# Side-chain swaps in a minibinder against THEM4

The target was the acyl-coenzyme A thioesterase THEM4 from Gammaproteobacteria.

Target sequence: MKTPDSDTETGDYFQKYMPGDICFGCGHGNTAGLQICSFWQEDECVCNWQPEAKHQGWPNLICGGIIATLIDCHCMASAMATAVRNENRALGTLPEYRFATGTLNIKYLKPTPCTGLLTLKAKVITIKQQRIYTLRCDLYAEQLKTAEAEVVAFLVYQGAHSDKTQAAFSNQ

Starting binder sequence: DEAEILDKLNIVAHAVMFRVSAEELRGDPDPASDDELIAMVREEAKRYGLSPADTERAIADFLKYLAKFRAN

Every structure and binding outcome here was predicted from a modelled interface, and none was measured.

## Round 1: A15->L

A15->L in the binder weakened predicted binding relative to the starting design. A15, in the first helix, had rested against the target's F169. Leucine offered more nonpolar surface, but the variant could not be placed reliably on the target, perhaps because the spot had room only for a small side chain.

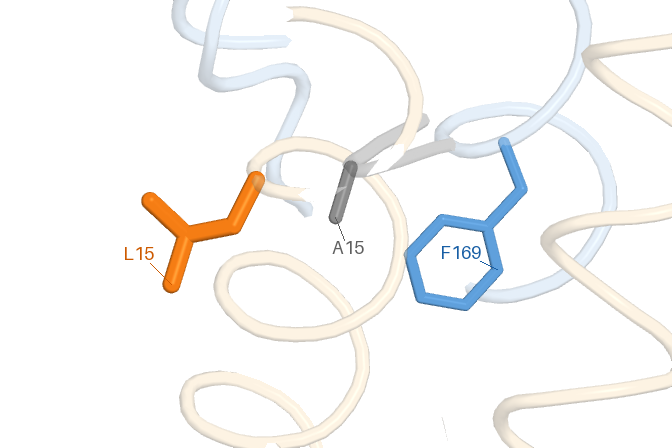
A15->L beside target F169, with the old side chain in gray, the new one in orange and the target's residues in blue. These views use one predicted model apiece and draw its polar contacts as dashes; the description keeps to bonds found in a majority of the models.

## Round 2: F69->Y

With F69->Y in place, predicted binding fell. F69, in the binder's third helix, had packed against target Q129, R131 and I132 and made a backbone hydrogen bond to Q129. Tyrosine adds only a hydroxyl, yet the binding mode became uncertain. The ring tip may have lacked space or a polar partner.

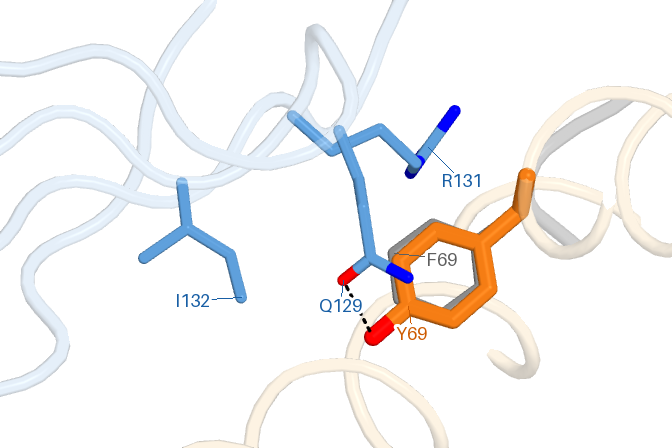
F69->Y with target Q129, R131 and I132.

## Round 3: F18->A

For predicted binding, F18->A was very harmful. From the binder's first helix, F18 had covered the target's A100, F154, V156 and F169. Alanine removed the ring and left no dependable model of the complex, suggesting that this nonpolar patch needed a large side chain as an anchor.

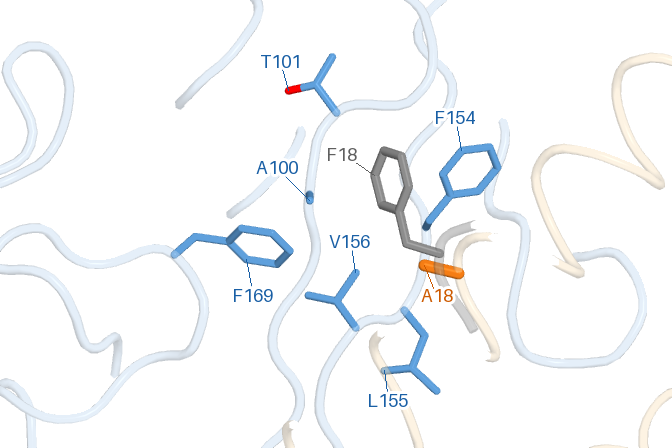
F18->A with target A100, T101, F154, L155, V156 and F169.

## Round 4: L9->I, I11->F, S21->Q and A22->S

In models of the complex, the variant with L9->I, I11->F, S21->Q and A22->S bound less favorably than the starting design. All four swaps lay in the first helix. L9 had no steady target contact, but I11 had touched target Y157 and A167, S21 had met I132 and F154, and A22 had also met F154. The variant's placement was unclear. Crowding or added polarity near F154 was plausible, though no single swap could be blamed.

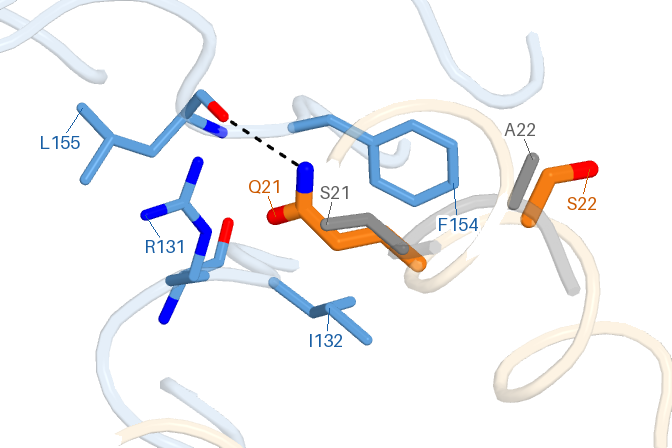
S21->Q and A22->S with target R131, I132, F154 and L155.

## Round 5: E4->Q, I11->V, F18->L and F69->Y

With E4->Q, I11->V, F18->L and F69->Y, the predicted association deteriorated sharply, and no trustworthy pose emerged. Binder E4 had only grazed target S162 and T165. The swaps at 11 and 18 shrank side chains that had packed on target Y157 and the F154 patch, respectively. F69->Y had already been unfavorable alone, and the smaller side chains may have compounded that loss.

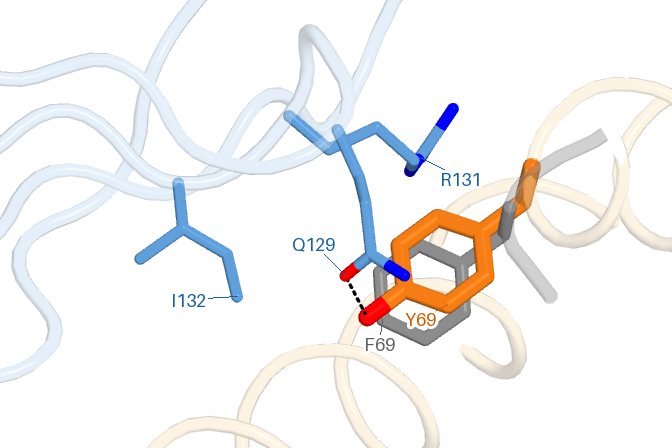
F69->Y, one of this round's swaps, with target Q129, R131 and I132.

## Round 6: M17->W, F18->D, S21->W and A22->L

Together, M17->W, F18->D, S21->W and A22->L greatly weakened predicted binding. Binder M17 had lain against target R131, while the other three had surrounded target F154. The swaps put a charge on a nonpolar patch and enlarged three of its binder neighbors. Either change could explain why the complex no longer modelled convincingly.

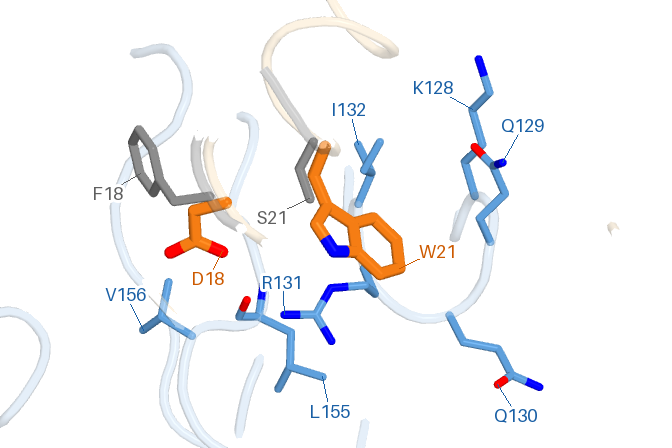
F18->D and S21->W, laid onto the earlier design's pose, with target K128, Q129, Q130, R131, I132, L155 and V156.

## Round 7: M17->H

With M17->H in place, predicted binding dropped. The first-helix methionine had packed on target R131, whereas histidine touched V156 and the binder shifted. Binder F69 picked up target Q130, but D7 lost its hydrogen bond to target Y157, N10 lost its bond to the Q158 backbone, and I11 left Y157. A flexible, nonpolar chain apparently suited the arginine's flank better than a polar ring.

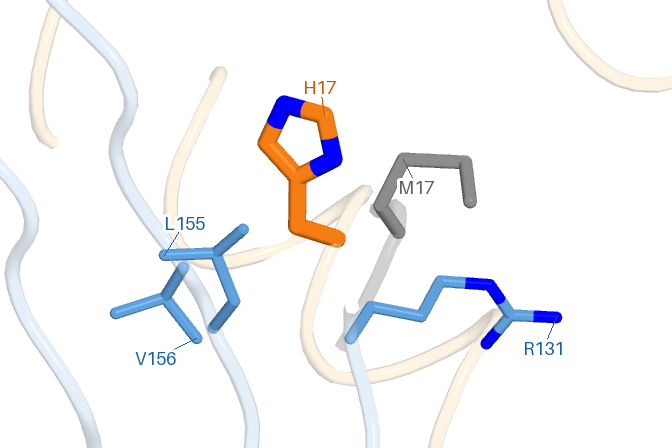
M17->H with target R131, L155 and V156.

## Round 8: A22->L

For predicted binding, A22->L was harmful. Binder A22 had set its methyl group against target F154, and with leucine the pose was poorly defined. As at position 15, the helix probably ran too close to an aromatic ring to accept extra bulk.

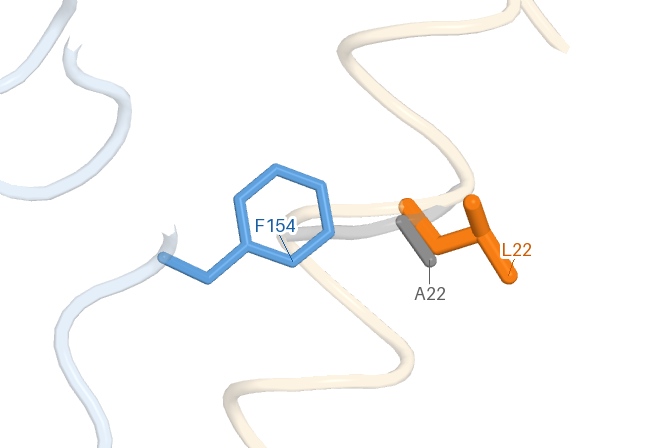
A22->L beside target F154.

## Round 9: H14->M

The H14->M variant was modelled as binding less favorably than the starting design, which was still the current lead. H14, in the first helix, had hydrogen-bonded to target R131 and packed on V156 and Y157. The methionine variant had no reliable placement. Methionine is a poor hydrogen-bond partner, so the position likely needed a polar group.

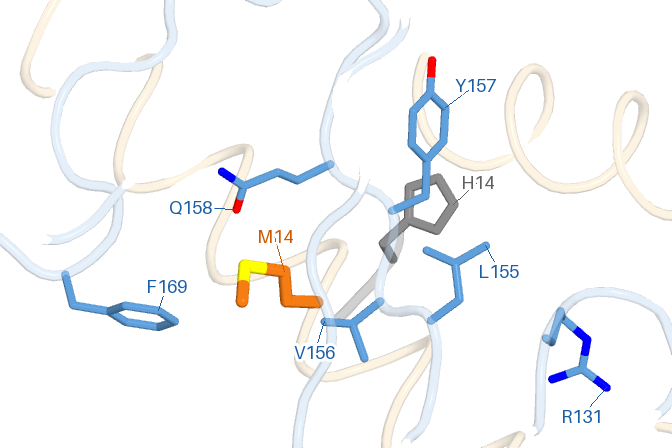
H14->M with target R131, L155, V156, Y157, Q158 and F169.

## Round 10: H14->N

With H14->N, the predicted association improved, and this variant became the current lead. Like histidine, asparagine hydrogen-bonded to target R131 and packed on V156, but it also bonded to Q158. Y65, in the binder's third helix, gained contact with Q158 too. A compact amide can donate and accept hydrogen bonds at once, which may explain why it served where methionine had not.

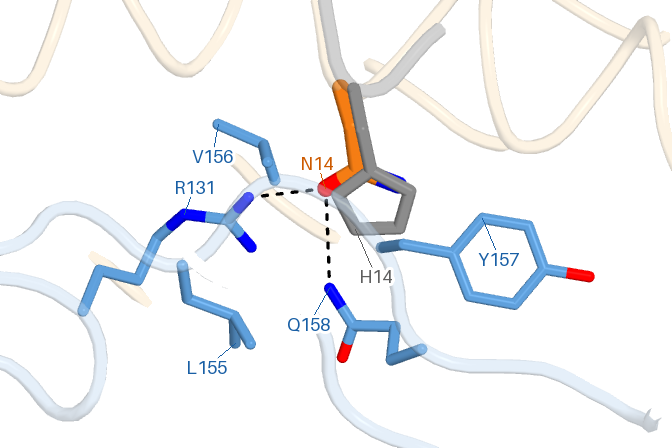
H14->N with target R131, L155, V156, Y157 and Q158.

## Round 11: M17->Y, A22->Y, Y65->L and R70->N

The combination of M17->Y, A22->Y, Y65->L and R70->N weakened predicted binding severely against the current lead, leaving the pose unresolved. Large rings replaced the binder side chains touching target R131 and F154. In the third helix, Y65 had packed on target Q158 and R70 had brushed Q129. Crowding at 17 and 22 would fit earlier rounds, but the effects could not be separated.

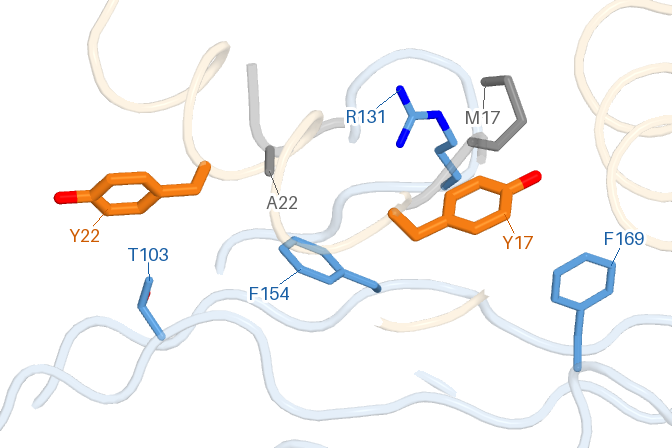
A22->Y and M17->Y with target T103, R131, F154 and F169.

## Round 12: R70->S

With R70->S in place, predicted binding fell steeply and the model gave no firm pose. Binder R70 had made only glancing contact with target Q129, too little to explain the loss. The arginine may instead have supported the third helix or the binder's charge balance.

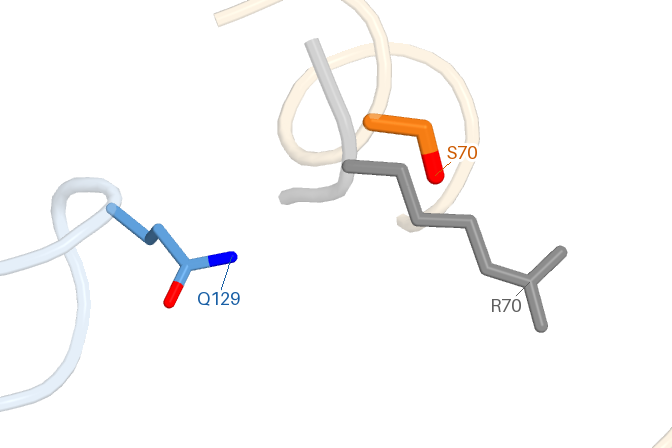
R70->S, laid onto the earlier design's pose, near target Q129.

## Round 13: M17->F

For predicted binding, M17->F was highly detrimental. Phenylalanine kept binder position 17 nonpolar, yet the complex could not be modelled with confidence. Alongside the histidine result, this suggested that a rigid ring could not follow target R131 as methionine had.

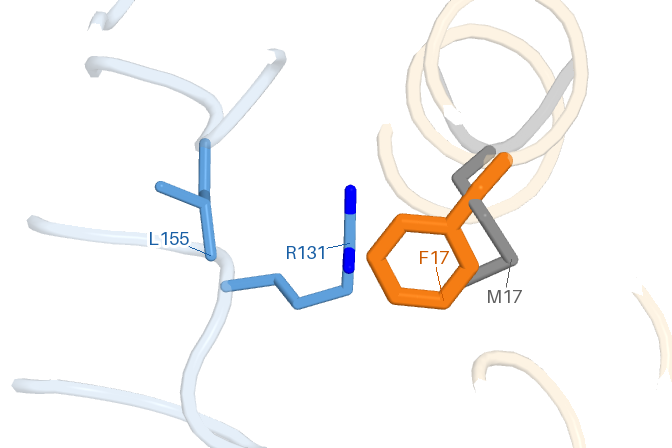
M17->F, laid onto the earlier design's pose, with target R131 and L155.

## Round 14: L25->E

In models of the complex, the L25->E variant bound more favorably than the current lead and replaced it. L25, late in the first helix, had packed on target V152 and F154. Glutamate kept both contacts and added I132. Elsewhere, binder D7 gained a salt bridge to target R98, while N72 stopped packing on Q130. Glutamate's methylene groups may have supplied the packing while its charge stayed exposed to water.

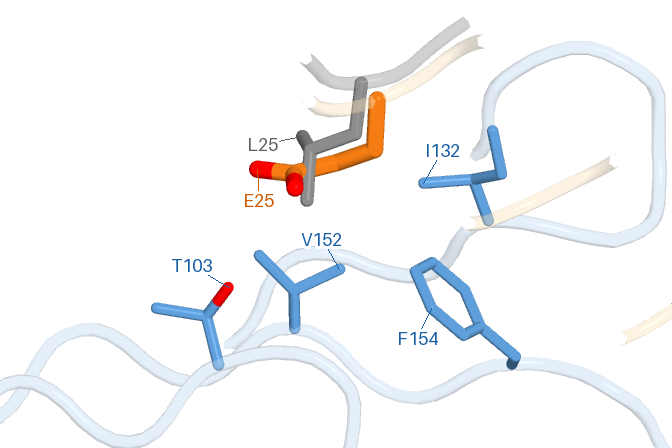
L25->E with target T103, I132, V152 and F154.

## Round 15: E4->F, F18->Y, E24->Y and K68->E

With E4->F, F18->Y, E24->Y and K68->E, the predicted association improved, and all four swaps passed into the current lead. Binder Y18 kept the packing on target A100, F154 and V156, and added both packing on T101 and a hydrogen bond to its backbone. Y24, also in the first helix, gave up glutamate's salt bridge to target K128, stayed against Q129 and I132, and hydrogen-bonded to Q129.

Position 4 had no steady contact before or after. In the third helix, E68 lost lysine's contact with target Q130, which binder N72 regained. The salt bridge from binder D7 to target R98 disappeared, as did a contact between binder N14 and target Y157. The tyrosines, each combining packing with a hydrogen bond, were plausible contributors, but neither was tested alone.

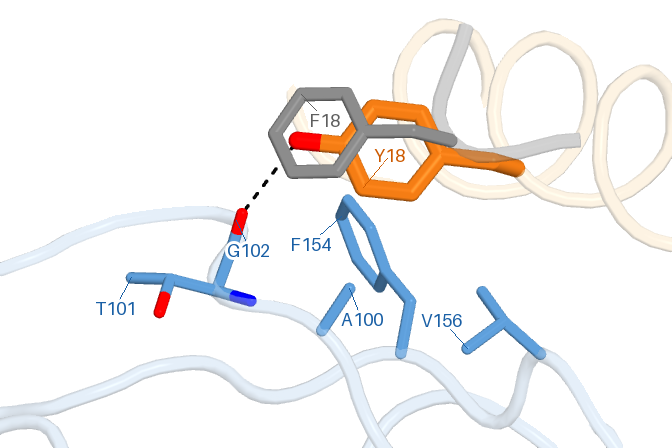
F18->Y with target A100, T101, G102, F154 and V156.

## Round 16: M17->E

M17->E in the binder weakened predicted binding dramatically. Glutamate replaced methionine's packing on target R131 with a salt bridge, and binder Y65 also gained contact with R131. However, binder N14 lost its hydrogen bond to R131, N10 lost its bond to the target's Q158 backbone, and I11 left Y157. The new charge pair may have drawn the arginine out of a more valuable network.

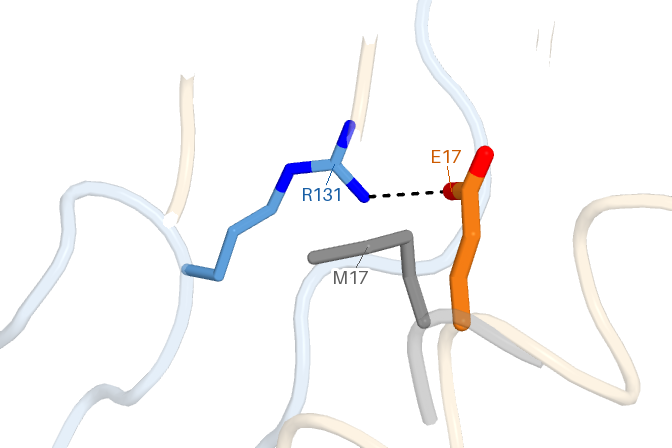
M17->E beside target R131.

## Round 17: R47->Y

With R47->Y in place, predicted binding declined. Neither side chain at this second-helix position had steady target contact, yet the pose shifted. Binder F4 met target G20, L6 met Y157, and D7 exchanged its hydrogen bond to Y157 for one involving backbone. The contacts did not reveal why a swap away from the interface had this effect.

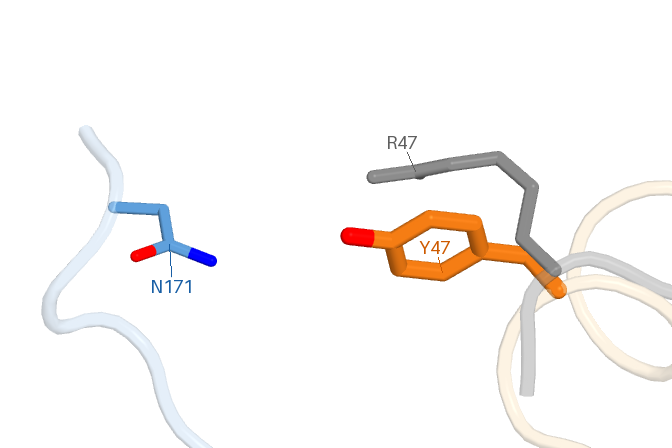
R47->Y with target N171.

## Round 18: A3->L, I11->F, Y18->N and Y48->E

For predicted binding, the set A3->L, I11->F, Y18->N and Y48->E was very damaging. Binder N18 kept only target V156, losing A100, F154 and the interactions with T101, and F11 lost isoleucine's contact with Y157. Position 3 traded a faint touch on target S162 for one on A160, and position 48 stayed off the interface. Binder E25 gained a salt bridge to target K128, while Y24 lost its hydrogen bond to Q129. Removing the ring at 18 was a likely cause, given round 3, but was not isolated here.

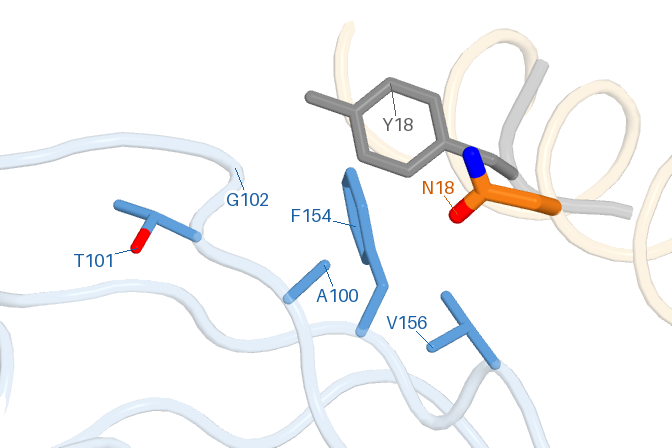
Y18->N with target A100, T101, G102, F154 and V156.

## The resulting design and what THEM4 favors

The best design overall came from round 15 and carried E4->F, H14->N, F18->Y, E24->Y, L25->E and K68->E. Its interface was modelled with confidence, and its predicted binding was far better than that of the starting design.

Final binder sequence: DEAFILDKLNIVANAVMYRVSAEYERGDPDPASDDELIAMVREEAKRYGLSPADTERAIADFLKYLAEFRAN

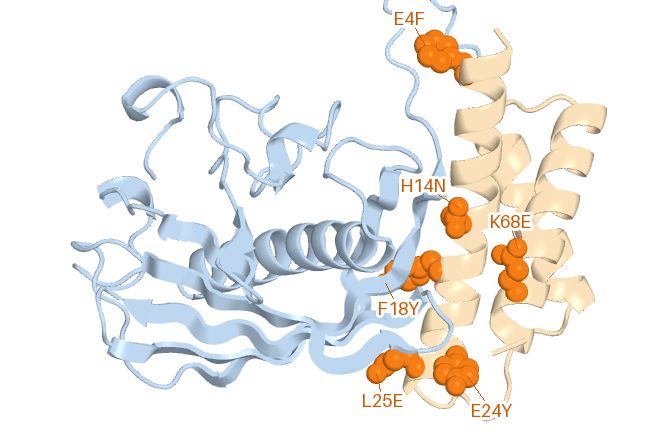
The whole final complex, with the target in pale blue, the binder in pale orange and the side chains that differ from the start as orange spheres.

The predictions favor a binder whose first helix lies across the target's strands, anchored by an aromatic ring at position 18 on target A100, F154 and V156. Tyrosine there also reaches the T101 backbone. Around this anchor, they favor keeping binder A15, S21 and A22 small, although position 21 was changed only alongside other swaps. Glutamate suits position 25, over target I132, V152 and F154.

Near target R131, the models prefer a compact hydrogen-bonding side chain at binder position 14, with asparagine also engaging Q158, and flexible methionine at 17. Binder D7, N10, I11 and Y65 hold the target's Y157 and Q158. Binder Y24, F69 and N72 cover the stretch from target Q129 to I132, with phenylalanine preferred over tyrosine at 69.

The predictions argue against shrinking the anchor, adding bulk at 15 or 22, removing the polar group at 14, or placing a ring or a negative charge at 17. They also favor keeping binder R47 and R70, even though these arginines make little or no contact with the target.